# Side-chain requirements of a minibinder against a DUF2141 domain protein

## The starting design

The starting design is a 72-residue minibinder that lays two helices against a DUF2141 domain-containing protein from Putridiphycobacter roseus. All structures and effects on binding described here are computed, and should be read as plausible estimates rather than measurements.

Target sequence: MSLSFGQLKGEIATDKRPLLQPFDFEIVGSKNAILVFNITVNEKGDVVTCELDKMATTGYSTPNMVKGKNKIKAELKFVADTMYPQFHRGTVTITVQKAD

Starting design: MASAGALTGAERRLRRRLRRIVDPIDEPLVDLMNFAERMIVEVSSPRERRRLRAIDDRAERLIEALEELVAP

Predicted starting complex, target first:
Amino acid sequence: MSLSFGQLKGEIATDKRPLLQPFDFEIVGSKNAILVFNITVNEKGDVVTCELDKMATTGYSTPNMVKGKNKIKAELKFVADTMYPQFHRGTVTITVQKAD
Amino acid sequence: MASAGALTGAERRLRRRLRRIVDPIDEPLVDLMNFAERMIVEVSSPRERRRLRAIDDRAERLIEALEELVAP
């Protein structure tokens, strides 16, 4: 049950900023895809921005992108600490698995 | 329910034509949402942030409507 894979990268990962709660980097969607989002996290641990990285993403559809983006903004939370930058940057990789 | 691919030939042709119209719209919508996201960290006003988030909301509703149009 480790999240030691590269689903989270960038300054957030380099700084080893802990998640406040568990996050599932997998969603079910209309087709298989690898969604990569560039995020910014504030000092309170909330995702403030979430931008699709079209160059790194493969196979997306816009409904799957919206689903992944909304999940990140609603569920991805980090520990608050003023030792982190105000605009703490990273990337999040979401795997979309096609429903049967 | 016949959602598992019981489309007629005419229905498949119509769906493909609608997809050709809709698919070019996807990229500008994603670009619009990404632009709004970038702007959110640049503005200091809560009012301006709400307006930028409203752009995201509207783009999402357009995506939903387009998907309903082309769905089987």

Binder helix 1 runs across the target's strand residues Thr49 to Glu51 and reaches Lys54, Tyr60 and Phe87 in the loops. Binder helix 2 lies along a helical part of the target that carries Thr62, Pro63, Val66 and Asn70. Acidic binder side chains pair with the target's Lys54, Lys69 and Lys73, while the binder's Arg38 pairs with the target's Glu51.

## The binder's N-terminus and the middle of helix 1

The first step mutates glycine 5 to alanine, in a binder loop that makes no steady contact with the target. The mutation is predicted to be neutral and is not kept. Ala5 also stays clear of the target. A few contacts elsewhere disappear, including the hydrogen bond from binder Asp26 to target Thr62, with no apparent net effect.

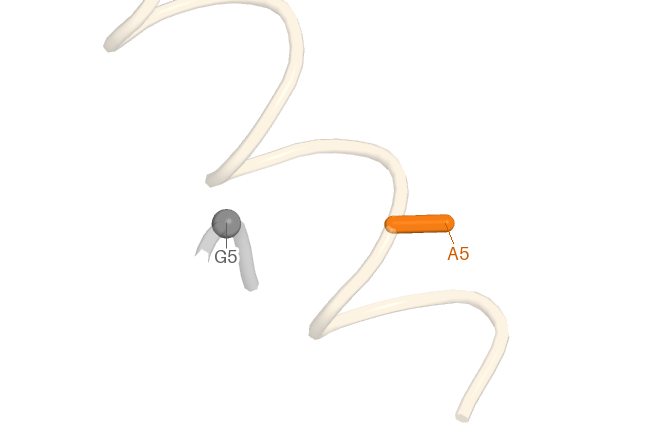
Glycine 5 to alanine, with the old binder laid onto the new pose and no target residue near enough to draw; close-ups show the old side chain in gray, the new one in orange and target residues in blue. Here and below, any dashes link polar atoms that lie close in one sampled model; a bond that most other predictions lack is treated as absent in the text.

Aspartate 31 to glutamate lengthens a helix 1 side chain that forms a salt bridge with the target's Lys54. Predicted affinity falls, and the variant cannot be placed on the target with confidence. Since the charge is unchanged, the extra methylene may position the carboxylate less well.

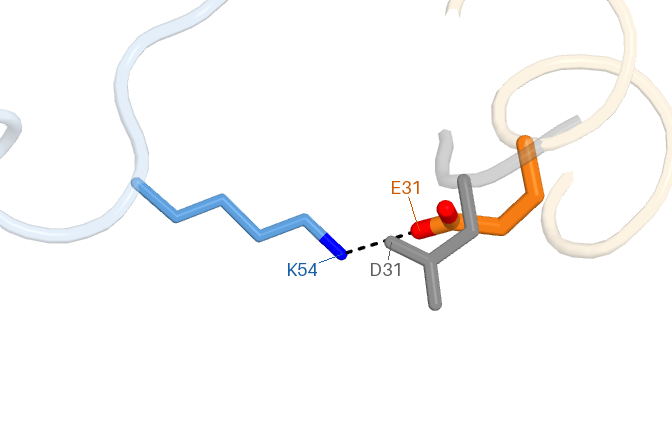
Aspartate 31 to glutamate, beside target Lys54.

The next step takes methionine 33 to phenylalanine, at a helix 1 position that rests against the target's Lys69. The variant is expected to be a weaker binder. Its pose is uncertain, but a rigid ring may fit less readily beside the lysine than a flexible methionine.

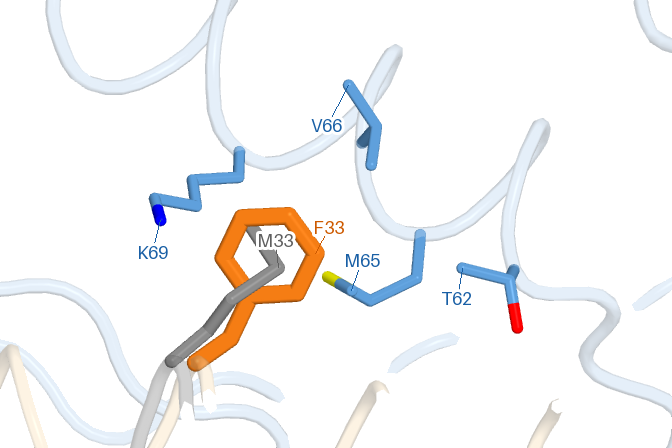
Methionine 33 to phenylalanine, with target Thr62, Met65, Val66 and Lys69.

Glutamate 37 to tryptophan replaces a helix 1 residue that lies against the target's Thr49, Cys50 and Lys69, hydrogen bonds to the Cys50 backbone, and forms salt bridges with Lys69 and Lys73. Predicted affinity falls sharply, and no reliable complex emerges. A bulky, uncharged indole probably cannot stand in for a carboxylate between a backbone amide and lysines.

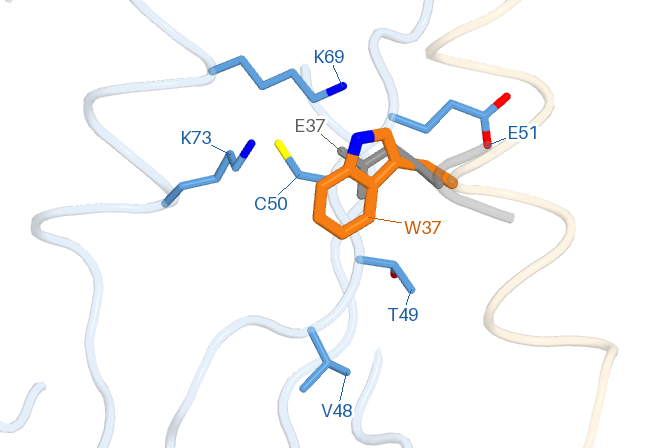
Glutamate 37 to tryptophan, with target Val48 to Glu51, Lys69 and Lys73.

Methionine 33 to glutamate puts an acid where the binder's methionine touches target Lys69. This is predicted to be deleterious, and the binding mode is left in doubt. Although a salt bridge might seem available, the results with both phenylalanine and glutamate suggest that this pose prefers a side chain that is at once flexible and nonpolar.

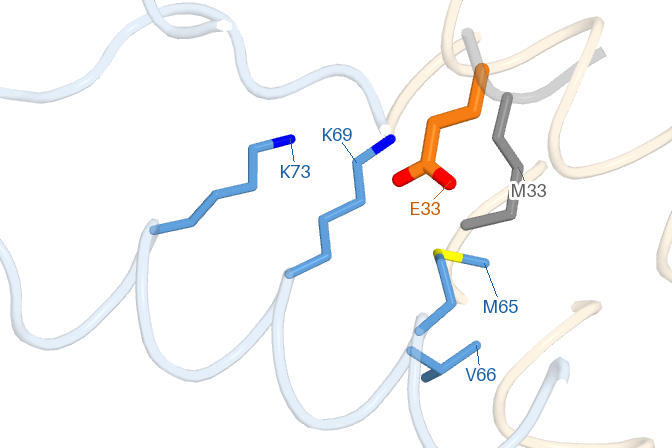
Methionine 33 to glutamate, with target Met65, Val66, Lys69 and Lys73.

## The target's lysines and helical face

In binder helix 2, arginine 53 to lysine alters a positive residue that sits near the like charge of target Lys73. Predicted affinity is essentially unchanged, and the starting design remains the best design so far. Lys53 has no steady target contact, so the proximity of the two charges seems to cost little.

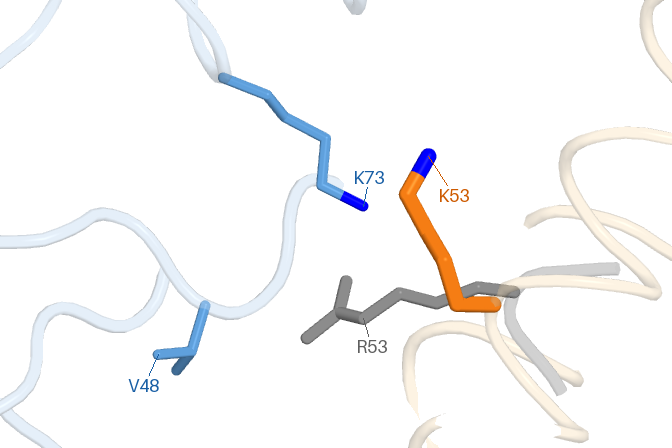
Arginine 53 to lysine, with target Val48 and Lys73.

Glutamate 27 to glutamine removes the charge from a helix 1 residue that is salt-bridged to target Lys54. A weaker binder is expected, and its placement is unreliable. Glutamine has nearly the same size and shape as glutamate, which points to the lost charge as the likely cause.

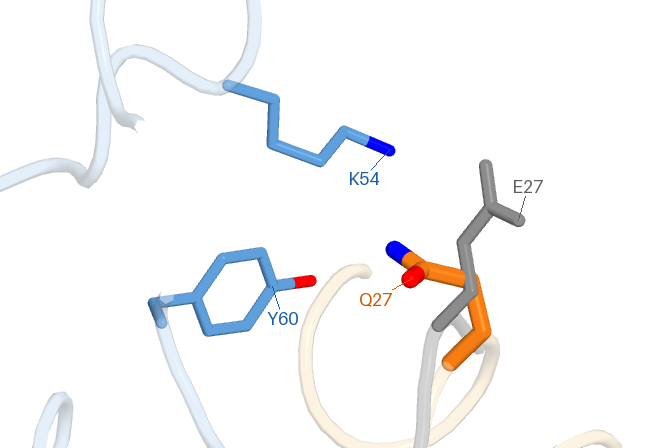
Glutamine replacing glutamate 27, with the variant laid onto the earlier design's pose near target Lys54 and Tyr60.

The following step combines glutamate 37 to aspartate with glutamate 60 to aspartate. Binder Glu37 links the target's Cys50 backbone to Lys69 and Lys73, while Glu60, in helix 2, contacts target Val66 and hydrogen bonds to Asn70. Together the mutations are predicted to be strongly deleterious, and they yield no trustworthy pose. Both acids may now be too short, though this step cannot divide the loss between them.

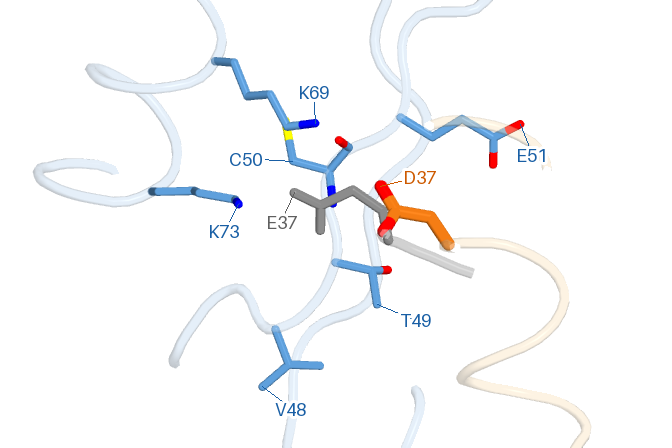
Glutamate 37 to aspartate, with target Val48 to Glu51, Lys69 and Lys73.

Methionine 33 to glutamate is then paired with glutamate 37 to aspartate, changing two binder residues that both touch target Lys69. Predicted affinity falls steeply, again without a dependable structure. The drop exceeds that for Glu33 alone, which suggests that shortening residue 37 adds a penalty that a nearby acid does not offset.

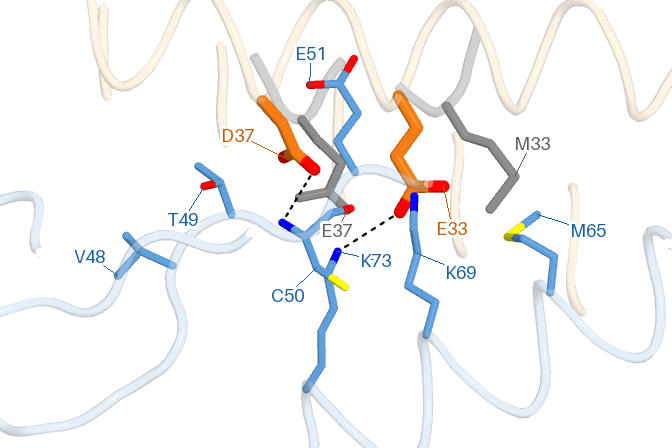
Methionine 33 to glutamate and glutamate 37 to aspartate, with target Thr49, Cys50, Met65, Lys69 and Lys73.

On its own, glutamate 60 to aspartate shortens the binder side chain that meets target Val66 and Asn70. The variant is expected to be a weaker binder, though less impaired than when residue 37 is shortened too. The pose is unresolved, but aspartate plausibly has less reach toward Asn70 and less aliphatic surface to offer Val66.

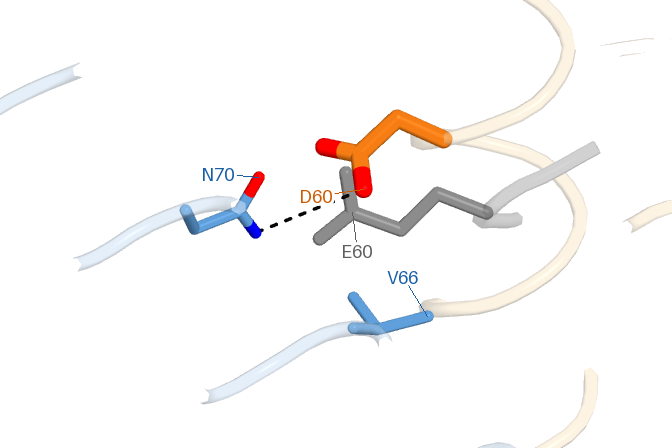
Glutamate 60 to aspartate, with target Val66 and Asn70.

## Around the target's Thr62 and Asn70

Isoleucine 63 to histidine changes a helix 2 residue that nestles against the target's Thr62 and Val66. The mutation is predicted to be deleterious and leaves the binder's position uncertain. A polar, planar imidazole is probably a poor match for the methyl groups on this patch.

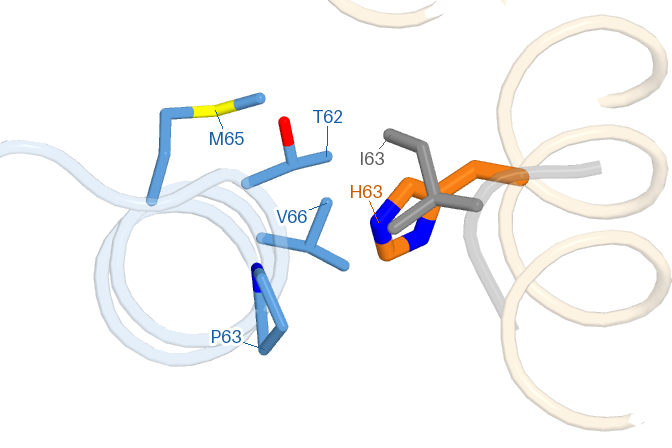
Isoleucine 63 to histidine, with target Thr62, Pro63, Met65 and Val66.

Aspartate 26 to valine puts a nonpolar side chain in place of a helix 1 residue that hydrogen bonds to target Thr62. Predicted affinity rises sharply, and this variant becomes the best design so far. Val26 packs against Thr62, and the pose shifts. Binder Arg19 now reaches target Pro63, Asp23 touches Thr62, and Glu27 gains a hydrogen bond to Tyr60. In exchange, binder Asp31 loses its salt bridge to Lys54, and Val30 and Asn34 lose their contacts with target Leu52. Valine probably covers Thr62 without the cost of partly burying a charge, although the new pose may account for much of the gain.

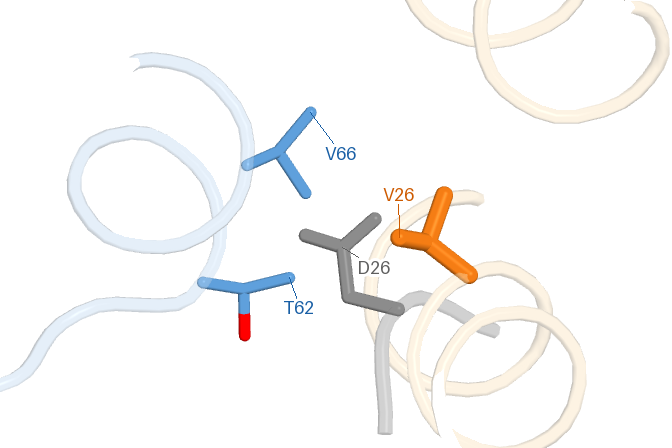
Aspartate 26 to valine, with the old binder laid onto the new pose beside target Thr62 and Val66.

On the Val26 design, phenylalanine 35 to alanine in helix 1 is combined with glutamate 64 to asparagine in helix 2. Neither original residue contacts the target steadily. The pair is predicted to be beneficial, and both mutations are carried forward. Asn64 forms a hydrogen bond with target Asn70, whereas Ala35 makes no steady contact. The amide pairing is a plausible source of the gain, but an indirect effect of removing the phenyl ring cannot be excluded.

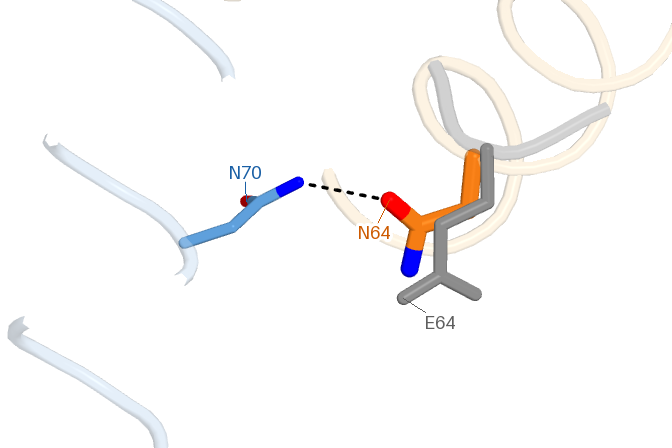
Glutamate 64 to asparagine, beside target Asn70.

Arginine 19 to valine and asparagine 64 to leucine then change the binder residues that lie against target Pro63 and hydrogen bond to Asn70, respectively. The result is expected to be a much weaker binder than the best design so far, and is dropped. Val19 has no steady contact, Leu64 only grazes Asn70, and binder Asp23 comes away from Thr62. Valine presumably lacks arginine's reach, and a leucine side chain cannot hydrogen bond, but the share due to each is unknown.

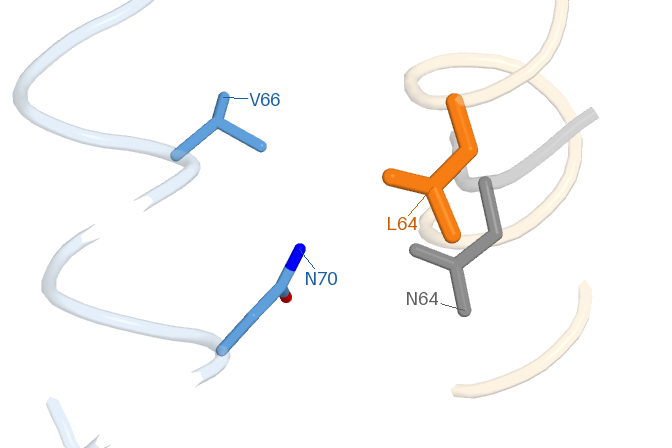
Asparagine 64 to leucine, with target Val66 and Asn70.

## Helix 1 along the target's Cys50, Lys69 and Tyr60

Glutamate 37 to aspartate is next made alone on the best design so far, where binder Glu37 touches target Thr49, hydrogen bonds to the Cys50 backbone and pairs with Lys69 and Lys73. Predicted affinity falls by a wide margin. Asp37 keeps only the Thr49 contact. Taken with the tryptophan result, this implies that the site needs a slender acid long enough to reach both the strand and the lysine side of the interface.

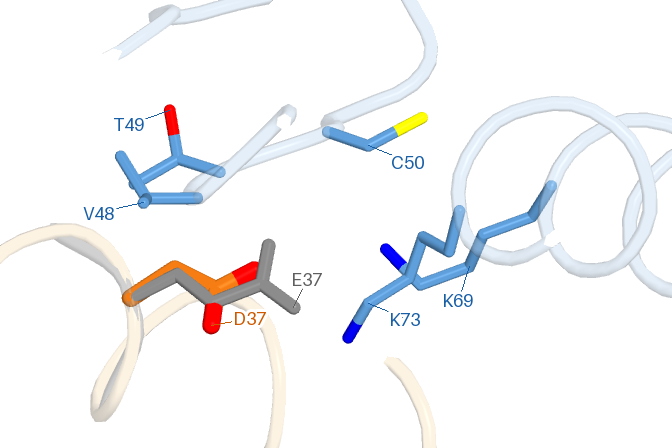
Glutamate 37 to aspartate, with target Val48, Thr49, Cys50, Lys69 and Lys73.

Valine 30 to asparagine makes a polar residue of a helix 1 side chain that, in the current pose, rests on target Met65. The variant is expected to be a stronger binder and becomes the best design so far. Asn30 keeps the Met65 contact and adds a hydrogen bond to target Lys69, which in turn loses its contact with binder Met33 and its salt bridge with Glu37. The small amide seems to suit a position between a nonpolar side chain and a lysine amine.

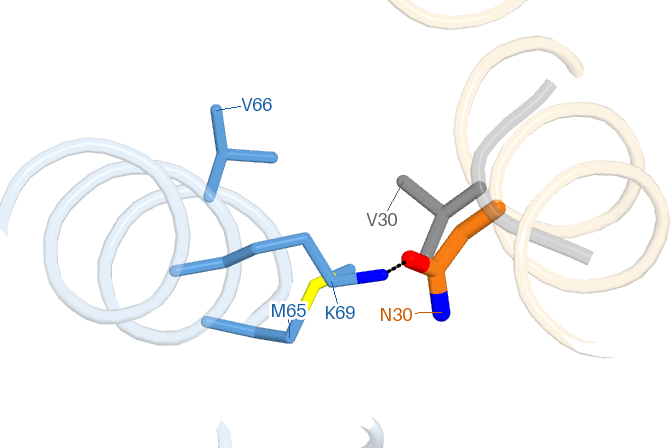
Valine 30 to asparagine, with target Met65, Val66 and Lys69.

Glutamate 27 to aspartate shortens a binder residue that now forms a salt bridge with target Lys54, hydrogen bonds to Tyr60 and Thr62, and lies against Tyr60. The mutation is predicted to be deleterious and is not kept. Asp27 retains the hydrogen bonds but loses the salt bridge and the packing. Together with the glutamine variant, this suggests that engaging Lys54 takes both charge and length.

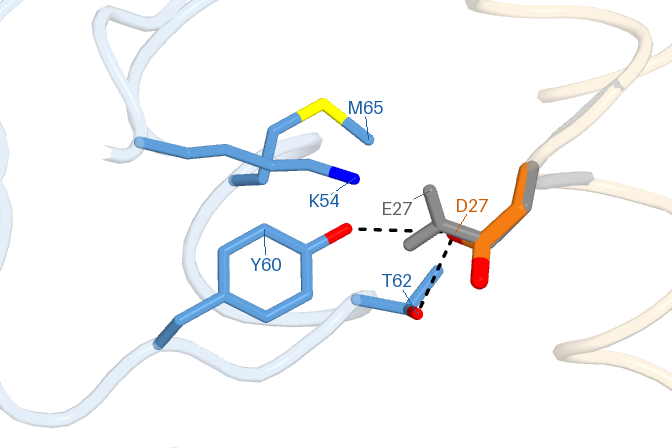
Glutamate 27 to aspartate, with target Lys54, Tyr60, Thr62 and Met65.

## The resulting complex

The best design overall carries aspartate 26 to valine, valine 30 to asparagine, phenylalanine 35 to alanine and glutamate 64 to asparagine. It is expected to be a much stronger binder than the starting design, and its interface is modelled with confidence.

Final design: MASAGALTGAERRLRRRLRRIVDPIVEPLNDLMNAAERMIVEVSSPRERRRLRAIDDRAERLINALEELVAP

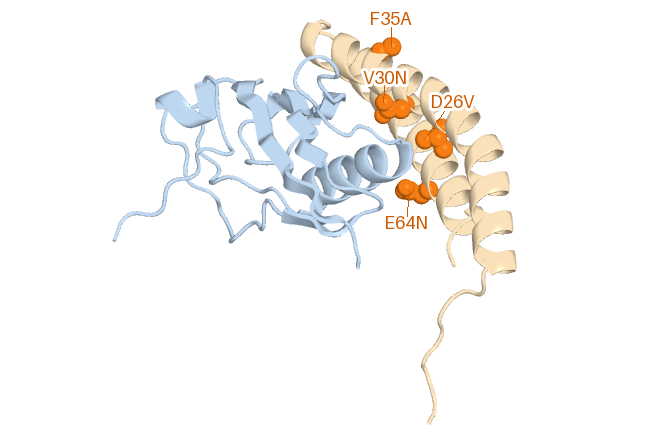
The whole final complex, with the target in pale blue, the binder in pale orange and side chains that differ from the start as orange spheres.

## What this target wants from a binder

The predictions favor full-length glutamates at binder positions 37 and 27. In the final model, Glu37 joins the target's Cys50 backbone to Lys73, and Glu27 engages Lys54, Tyr60 and Thr62. Around the target's Thr62 and Val66, they favor branched nonpolar side chains, namely valine at binder position 26 and isoleucine at 63. Asparagine is favored at position 30, where it can touch target Met65 and hydrogen bond to Lys69. Binder Asn64 opposite target Asn70 and Arg19 against Pro63 also appear worth keeping, although each was changed only alongside another residue.

The predictions argue against shortening either key glutamate, neutralizing position 27, putting a bulky aromatic at 37 or placing histidine at 63. In the starting pose they also disfavor phenylalanine or glutamate at 33, glutamate at 31 and aspartate at 60, though none of these positions makes a steady target contact in the final model. Matching charge alone is not enough for this target, as the predictions favor acids whose length also fits the site.